# Mutating an antibody Fv against a TIGR02647 family protein

The target is a TIGR02647 family protein from Gammaproteobacteria.

Target sequence: MPYHDNVVDELNLLVKFNLRSMQEGIKVHHDAEISLVEAAERLHSKGMITQIDGGYLTDRGVETAEKAHALVAALEVKMY

Starting Fv, numbered sequentially along each chain: VH: QVQLVQSGAEVKKPGSSVKVSCKASGGTSNNYEIHWVRQAPGQGLEWMGGILLSNGVADYNQRFKGRVTITADESTSTAYMELSSLRSEDTAVYYCARSDYSRSRPTGFAYWGQGTLVTVSS VL: DIVMTQTPLSLSVTPGQPASISCRSSQSLLDLFGNNRVHWYLQKPGQSPQLLIYFASNRFSGVPDRFSGSGSGTDFTLKISRVEAEDVGVYYCMQSRRLPKTFGQGTKLEIK

Here is the predicted structure of the unmutated complex.
Amino acid sequence: MPYHDNVVDELNLLVKFNLRSMQEGIKVHHDAEISLVEAAERLHSKGMITQIDGGYLTDRGVETAEKAHALVAALEVKMY
Amino acid sequence: QVQLVQSGAEVKKPGSSVKVSCKASGGTSNNYEIHWVRQAPGQGLEWMGGILLSNGVADYNQRFKGRVTITADESTSTAYMELSSLRSEDTAVYYCARSDYSRSRPTGFAYWGQGTLVTVSS
Amino acid sequence: DIVMTQTPLSLSVTPGQPASISCRSSQSLLDLFGNNRVHWYLQKPGQSPQLLIYFASNRFSGVPDRFSGSGSGTDFTLKISRVEAEDVGVYYCMQSRRLPKTFGQGTKLEIK
């Protein structure tokens, strides 16, 4: 199935990046929810973020985060 | 204080490969990327690819599709660029450059190696 | 690939006078997070490139304040308020908005 919980968790973490977190980064503490800790680890292994527990978006990460934001925006478009 | 030292000049025959090293010193973080940029004689700068040192994940300019391999050895703070199937138009100076990540720090190429001349001739 | 077009390609300036270099991109360099992902480098004769300006307008550590960058979207400018002899070399803009990273063709600055 293409919509695994792991992918959803990674997408949710990517969309947490915004103007402020792009300047200061994000940290996922080791005692945070295990699904979030593991999502950060997977994003790092995929080259999306600079540190195993967060950090900054890489250039690959910026491209991917923009796509994630665009998908969320498209699915939340009001019909009126 | 960050320094990038590259391996020495090389003369290669067409069809062979070259591997250039780039050793980083003077920093305390593994939160950086090493990028490879080449410059043919009298020409501008061309990005070849880059690698995140902490996990070894590389991105490549698809223009070099399959001819470039970028690797890193985090324990020695050394990155490598290997260019295969060399042609005369690959004659260039090859630079490594470092992009650091930190609070308010730039993601541009803040530090550059001295360059490595690779000459491809028969 | 994003094409970066610099103008002029060559510039001859009397010491003490201002200089201005334009960089135009084929696509917007303004990312969703509000950052213009363009950077400026100087390559002095016989040397490696050095970073001057990052993210359109931020001066890198140690770069004299006579250098400034501005612009947004697709049009960017590097300005030197008073050109000095040490400013001679080739200036490059580079975009980091989309892979592959791409440079402009360079602008050669000479002293009259």
């Amino acid at each position: 199935m293409p919509y695994h919980d792991n992918v959803v968790d990674e997408l949710n973490l990517l969309v947490k990046f915004n103007l402020r977190s792009m300047q200061e980064g994000i940290k996922v503490h080791h005692d945070a929810e295990i699904s979030l800790v593991e999502a950060a680890e997977r994003l790092h292994s995929k080259g999306m973020i600079t540190q195993i527990d967060g950090g900054y978006l890489t250039d690959r990460g910026v491209e991917t985060a923009e796509k994630a934001h665009a998908l969320v925006a498209a699915l939340e478009v009001k019909m009126y | 204080q960050v320094q990038l030292v590259q391996s020495g000049a090389e003369v290669k025959k067409p069809g062979s490969s070259v591997k250039v090293s780039c050793k980083a010193s003077g920093g305390t973080s593994n939160n950086y990327e090493i990028h490879w940029v080449r410059q043919a004689p009298g020409q501008g700068l061309e990005w070849m690819g880059g690698i995140l040192l902490s996990n070894g994940v590389a991105d490549y300019n698809q223009r070099f599709k399959g001819r470039v391999t970028i690797t890193a050895d985090e324990s020695t703070s050394t990155a490598y660029m290997e260019l295969s199937s060399l042609r005369s138009e690959d004659t260039a100076v090859y630079y490594c450059a470092r992009s650091d990540y930190s609070r308010s720090r730039p993601t541009g190429f803040a530090y550059w190696g001295q360059g490595t001349l690779v000459t491809v001739s028969s | 690939d994003i094409v970066m077009t610099q103008t002029p390609l060559s510039l001859s300036v009397t010491p003490g006078q201002p200089a201005s270099i334009s960089c135009r991109s084929s696509q917007s360099l303004l990312d969703l997070f509000g950052n213009n992902r363009v950077h400026w480098y100087l390559q002095k004769p016989g040397q490696s490139p050095q970073l001057l300006i990052y993210f359109a307008s931020n001066r890198f550590s140690g770069v004299p304040d006579r250098f400034s960058g501005s612009g947004s979207g697709t049009d960017f400018t590097l300005k030197i308020s008073r050109v000095e002899a040490e400013d001679v070399g080739v200036y490059y803009c580079m975009q980091s908005r989309r892979l592959p990273k791409t440079f402009g063709q360079g602008t050669k600055l000479e002293i009259k």

All structures and binding changes here are computed predictions, not measurements.

1. The first step makes heavy-chain Leu52Val + Ser102Phe + light-chain Ser96Glu. The old residues only graze the target, near Thr58, Tyr56 and Asp59 respectively. Predicted affinity falls, and the starting design remains the template. Val52 rests against target Thr58, Phe102 finds no lasting partner, and Glu96 lies near target Asp59, where repulsion may contribute to the loss.

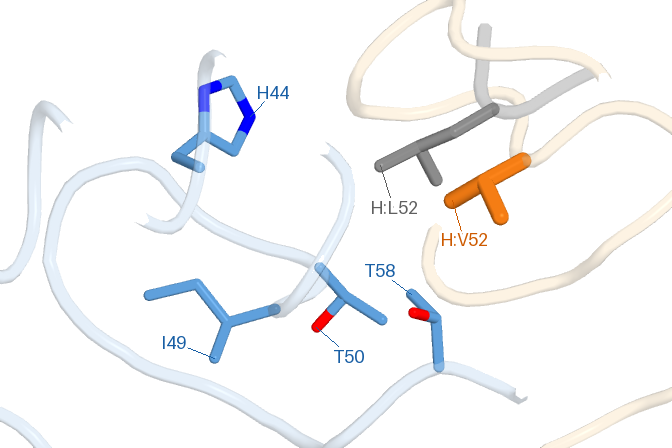
Heavy-chain Leu52Val, with the old side chain gray, the new one orange, and target Ile49, Thr50 and Thr58 blue. These views use one predicted model apiece and draw its polar contacts as dashes; the text follows the consensus of the predictions, so the two can differ.

2. Heavy-chain Ser102Gly + light-chain Phe33Leu + Arg37Trp replaces a serine skimming target Tyr56, a ring contacting target Phe17, Met22, Leu57 and their neighbors, and an arginine paired with target Asp59. The combination is computed to be strongly unfavorable. No reliable binding geometry emerges, so contacts cannot explain the loss.

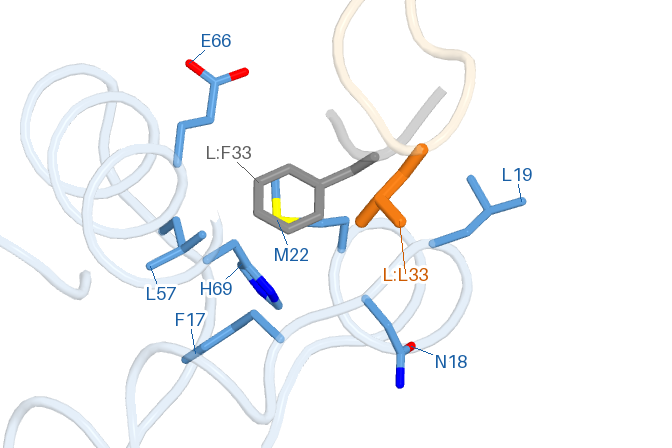
Light-chain Phe33Leu, overlaid on the template's pose near target Phe17, Met22 and Leu57.

3. Heavy-chain His35Lys + Ser104Gly + light-chain Phe33Leu removes the same ring, along with an unengaged histidine and a serine grazing target Gln23 and Tyr56. Predicted affinity rises, and this becomes the template. Lys35 forms a salt bridge with target Asp59 as light-chain Arg37 loses its own, and Gly104 hydrogen-bonds to target Leu57, backbone to backbone. These gains plausibly outweigh the reduced packing of Leu33, now confined to target Asn18.

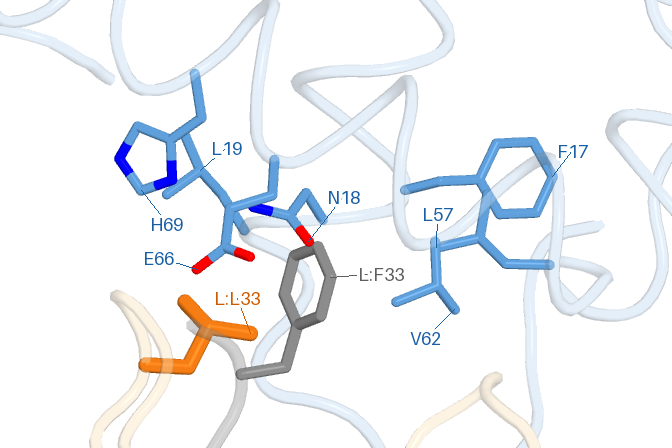
Light-chain Phe33Leu beside target Phe17, Asn18 and His69.

4. Heavy-chain Ser54Ile replaces a CDR-H2 serine that hydrogen-bonds to target His44 and the Thr50 backbone. The variant is predicted to bind much worse. Isoleucine makes neither bond and only brushes those residues, suggesting that the site needs a small polar group.

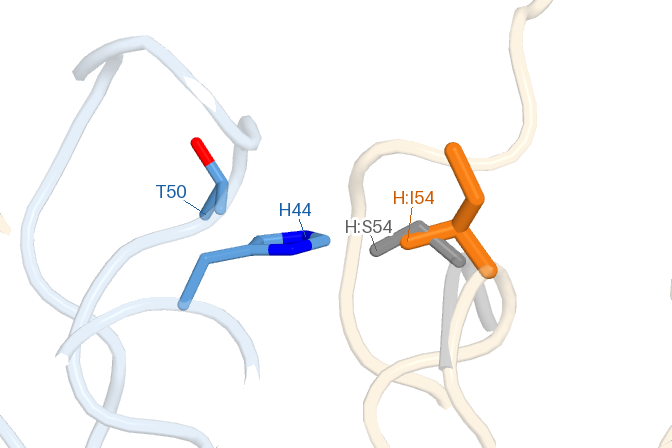
Heavy-chain Ser54Ile beside target His44 and Thr50.

5. Heavy-chain Arg105His changes a CDR-H3 residue hydrogen-bonded to the backbone of target Asn18. Predicted affinity is essentially unchanged, and the template keeps arginine. Histidine preserves the bond and lies against target Asn18 and Leu57, so a full positive charge seems unnecessary here.

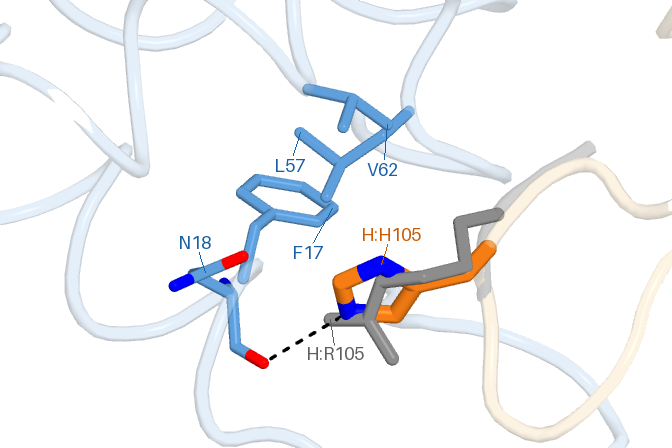
Heavy-chain Arg105His near target Asn18, Leu57 and Val62.

6. Heavy-chain Asn31Asp + Lys35His + light-chain Arg98Lys alters a contact with target Gln51 and salt bridges to target Asp59 and Glu66, respectively. Predicted affinity falls sharply. Asp31 adds a hydrogen bond to Gln51, but both bridges vanish. Histidine, shorter than lysine and mostly neutral, is probably a poor partner for target Asp59, although its effect is not isolated.

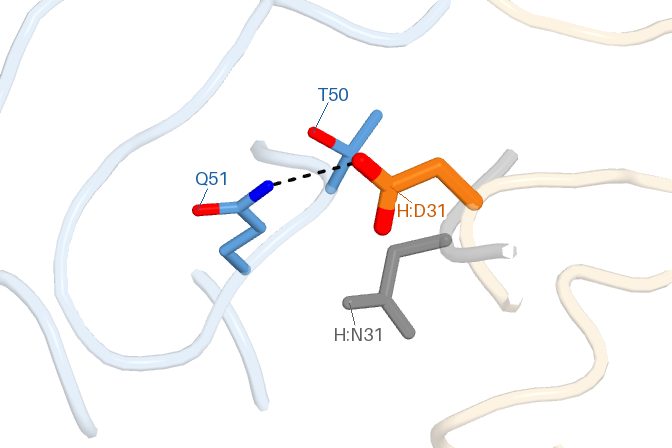
Heavy-chain Asn31Asp beside target Thr50 and Gln51.

7. In heavy-chain Leu52Tyr + Val57Leu + light-chain Asp31Ile, the old leucine contacts target Thr50 and Thr58, the valine meets target Lys46 and Gly47, and the aspartate skims target Glu66. The set is computed to be highly unfavorable. Ile31 reaches target Leu19, and Tyr52 bonds to the target Asp59 backbone, but heavy-chain Glu33 and Gly104 lose their hydrogen bonds to the target backbone. The added bulk may unseat them.

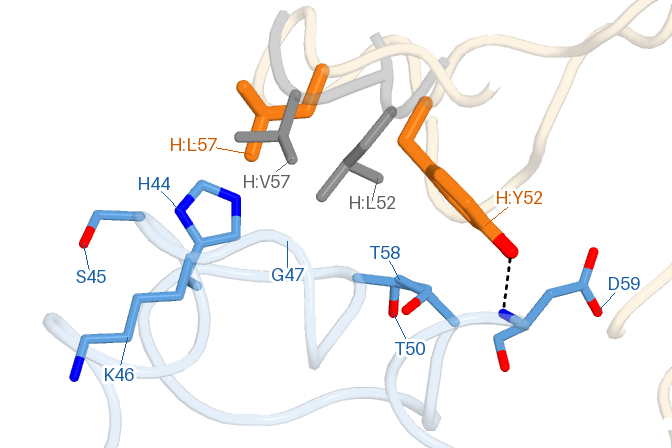
Heavy-chain Leu52Tyr + Val57Leu near target Lys46, Thr50, Thr58 and Asp59.

8. Heavy-chain Arg105Gln + light-chain Leu32Glu + Arg98Lys replaces the arginine bonded to target Asn18, a leucine against target Glu66, His69 and Ala70, and an arginine paired with Glu66. The variant is predicted to bind better and becomes the template. Gln105 and Lys98 make only faint contact, while Glu32 keeps the backbone bond to Glu66. Heavy-chain Gly104 gains a backbone bond to target Glu24, and Pro106 shifts onto target Leu57, so CDR-H3 may settle more comfortably.

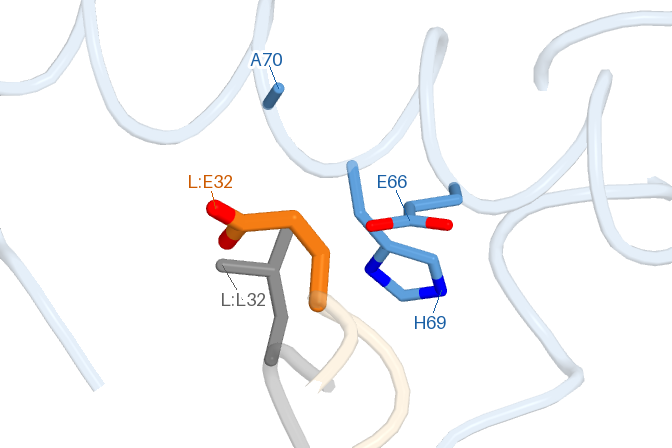
Light-chain Leu32Glu beside target Glu66, His69 and Ala70.

9. Heavy-chain Ser54Arg + Gly104Glu + light-chain Lys101Gly changes the serine bonded to target His44 and Thr50, the glycine bonded to target Glu24 and Leu57, and a lysine paired with target Asp59. Predicted affinity falls steeply, and the Fv cannot be placed reliably. Crowding at two small residues and removal of a salt bridge are plausible causes.

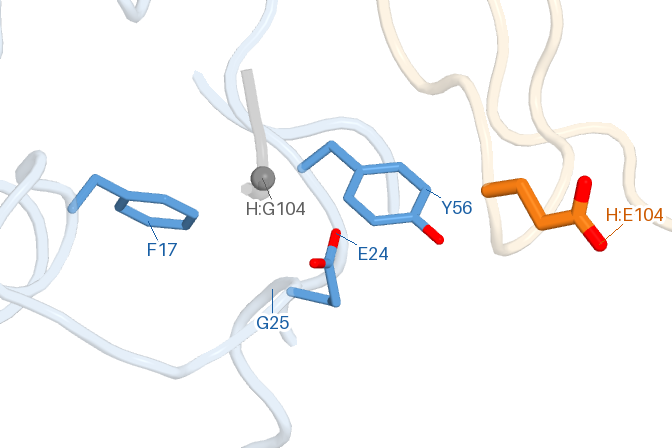
Heavy-chain Gly104Glu, overlaid on the template's pose near target Glu24, Gly25 and Tyr56.

10. Heavy-chain Phe109Leu shrinks a CDR-H3 residue with no persistent target contact. The mutation is computed to be about neutral and is not retained. Leucine also stays clear of the target, which probably explains the tolerance. The bond from heavy-chain Gly104 to target Glu24 disappears at no evident cost.

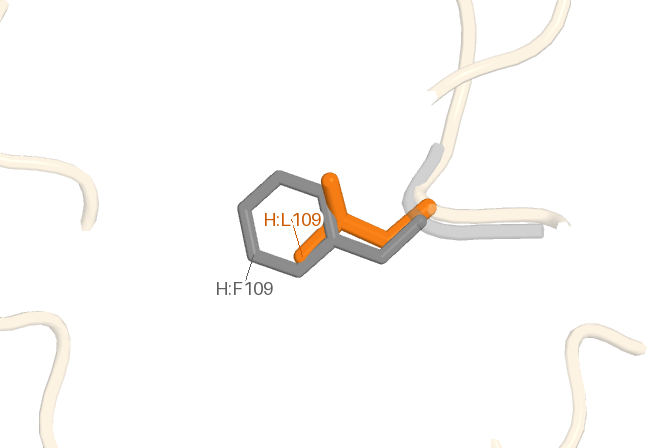
Heavy-chain Phe109Leu, with no target residue close enough to draw.

11. Heavy-chain Leu52Ser + Ala58Glu + light-chain Leu99Asn replaces a leucine against target Thr50 and Thr58, an alanine whose backbone bonds to target Arg60, and a leucine engaging target Asp59 and Glu63. This design is predicted to bind far worse. Glu58 keeps the backbone bond, but Ser52 and Asn99 disengage, suggesting that short polar groups cannot supply the leucines' packing.

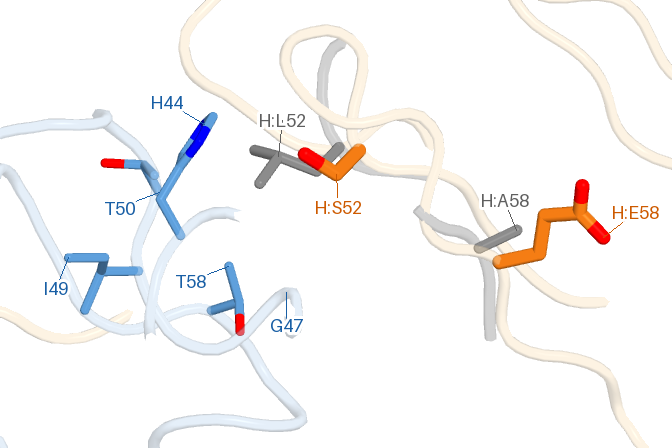
Heavy-chain Leu52Ser + Ala58Glu near target Gly47, Thr50 and Thr58.

12. Light-chain Arg37Tyr changes a CDR-L1 residue resting on target Val62. The mutation is computed to be favorable and joins the template. Tyrosine keeps that contact, and heavy-chain Gln105 and Pro106 gain packing against target Leu57 and Thr58, although backbone bonds to target Glu24 and Glu66 lapse. A neutral ring probably suits the valine better than an arginine that has lost its salt bridge.

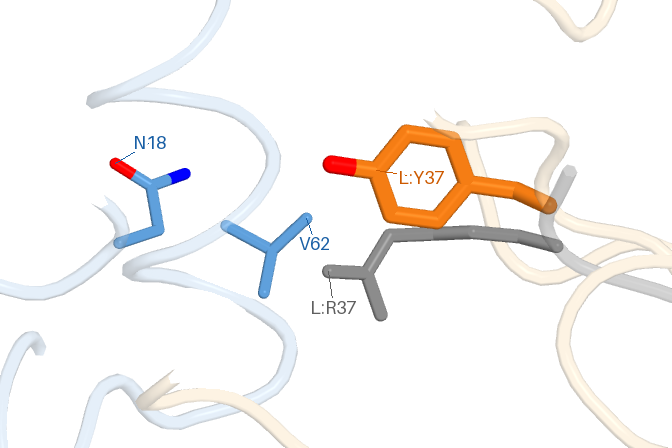
Light-chain Arg37Tyr beside target Asn18 and Val62.

13. Heavy-chain Leu52Lys + light-chain Tyr37Leu + Ser96Asn alters the leucine on target Thr50 and Thr58, the tyrosine on target Val62, and a serine just reaching that valine. Predicted affinity falls greatly. There is no dependable structure to explain why, though placing a charge at a packed position could be costly.

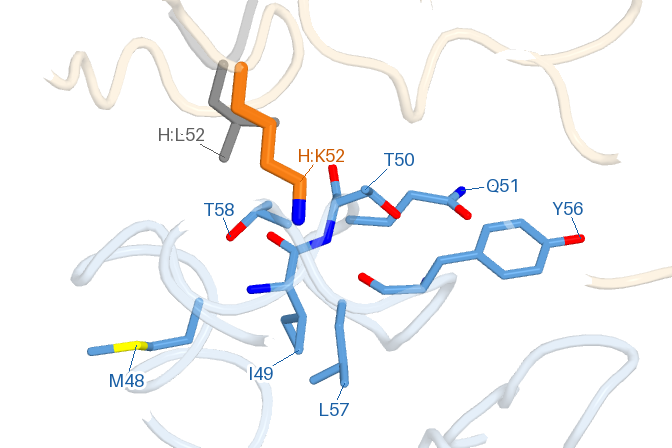
Heavy-chain Leu52Lys, overlaid on the template's pose near target Thr50, Tyr56 and Thr58.

14. Heavy-chain Gly104Ser restores the starting residue where glycine bonds to the backbone of target Leu57. The reversion is computed to be strongly unfavorable. Serine loses that bond and merely grazes target Ser21 and Gln23, while heavy-chain Gln105 and Pro106 also shed contacts. Glycine probably permits a close approach or backbone turn that a side chain hinders.

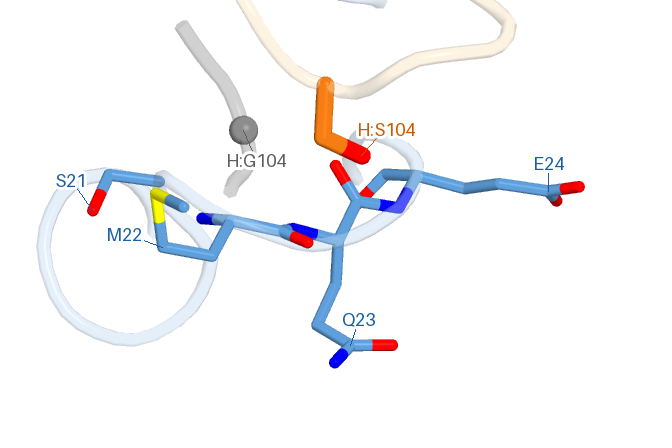
Heavy-chain Gly104Ser near target Ser21 and Gln23, with the template overlaid on the new pose.

15. Heavy-chain Glu33Phe + Ser54His + light-chain Arg97His replaces a glutamate bonded to the target Asp59 backbone, the serine bonded to target His44 and Thr50, and an arginine paired with target Glu66. The variant is predicted to bind much worse. Its placement is uncertain, but the rings may be unable to reproduce these polar contacts.

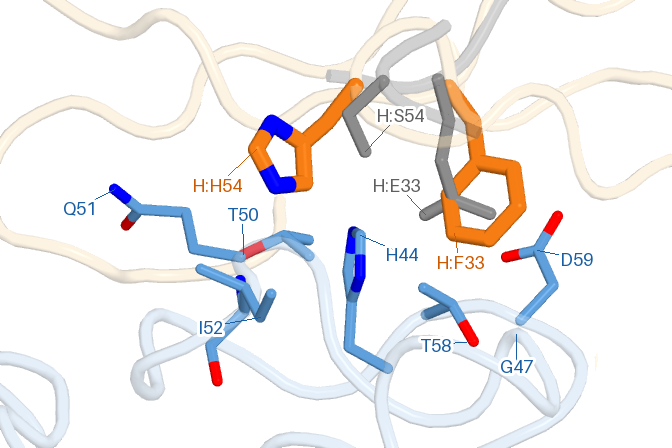
Heavy-chain Glu33Phe + Ser54His, overlaid on the template's pose near target His44, Thr50 and Asp59.

16. Heavy-chain Tyr32His + Glu33Arg + Lys35His reworks CDR-H1, where the tyrosine contacts target Thr50, Gln51 and Tyr56 and the other two engage target Asp59. Predicted affinity falls sharply, with no trustworthy complex to inspect. An arginine near that aspartate apparently cannot compensate for changing the groups already fitted around it.

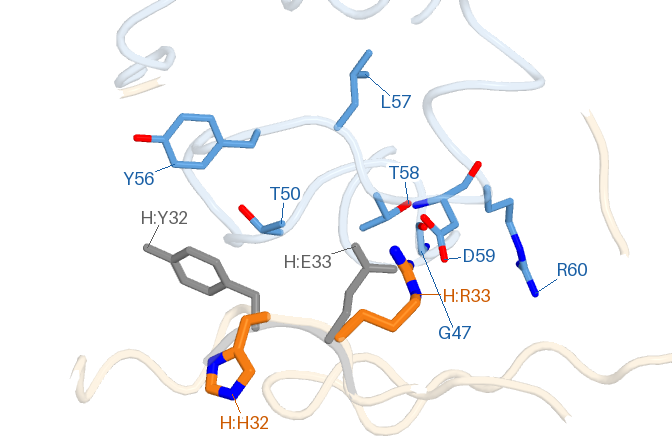
Heavy-chain Tyr32His + Glu33Arg, overlaid on the template's pose near target Thr50, Tyr56 and Asp59.

17. Heavy-chain Glu33Pro + Lys35His + Asn55Gln changes the same two partners of target Asp59 and an asparagine bonded to the target His44 backbone. The combination is computed to be very unfavorable and yields no well-defined arrangement. Proline lacks glutamate's hydrogen-bonding side chain, and histidine probably forfeits the salt bridge again.

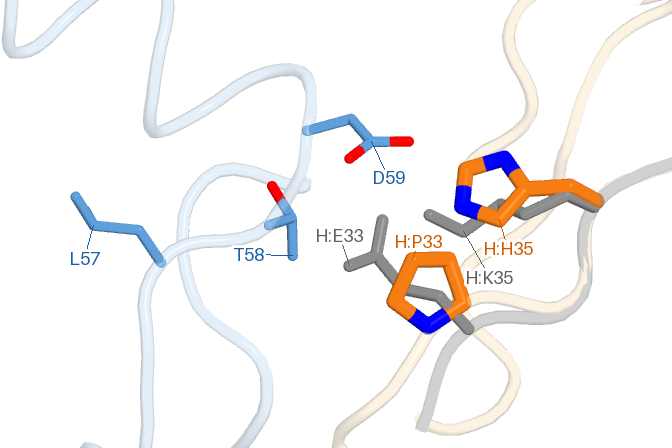
Heavy-chain Glu33Pro + Lys35His, overlaid on the template's pose near target Leu57, Thr58 and Asp59.

The best design is the template from step 12, predicted to bind far better than the start through a confidently modelled interface. It carries heavy-chain His35Lys + Ser104Gly + Arg105Gln and light-chain Leu32Glu + Phe33Leu + Arg37Tyr + Arg98Lys.

Final Fv: VH: QVQLVQSGAEVKKPGSSVKVSCKASGGTSNNYEIKWVRQAPGQGLEWMGGILLSNGVADYNQRFKGRVTITADESTSTAYMELSSLRSEDTAVYYCARSDYSRGQPTGFAYWGQGTLVTVSS VL: DIVMTQTPLSLSVTPGQPASISCRSSQSLLDELGNNYVHWYLQKPGQSPQLLIYFASNRFSGVPDRFSGSGSGTDFTLKISRVEAEDVGVYYCMQSRKLPKTFGQGTKLEIK

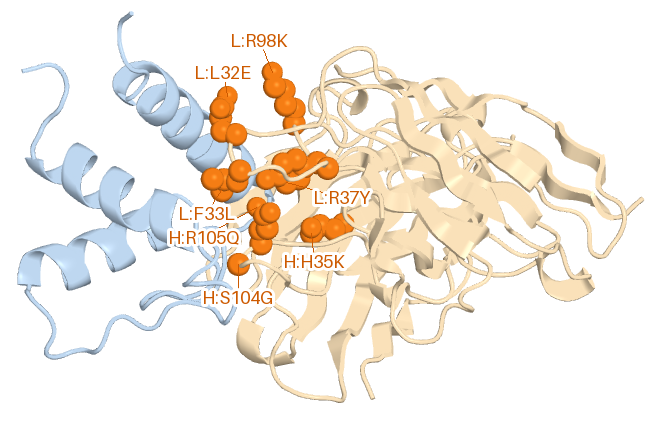
The final complex, with the target pale blue, the binder pale orange, and side chains that differ from the start as orange spheres.

The predictions favor a binder that fits closely along target Tyr56 to Asp59 and meets the adjoining acidic helix with positive charges: heavy-chain Lys35 and light-chain Lys101 at target Asp59, and light-chain Arg97 at target Glu66. Single mutations give the clearest support to glycine at heavy-chain 104, a small hydrogen-bonding serine at heavy-chain 54, and tyrosine over arginine at light-chain 37.

Less directly, the predictions favor keeping the hydrogen bonds of heavy-chain Tyr32 and Glu33 and the leucines at heavy-chain 52 and light-chain 99, while heavy-chain 105 and 109 tolerate some change. They weigh against adding bulk at heavy-chain 54 or 104, removing the lysines beside target Asp59, or bringing another acid close to it.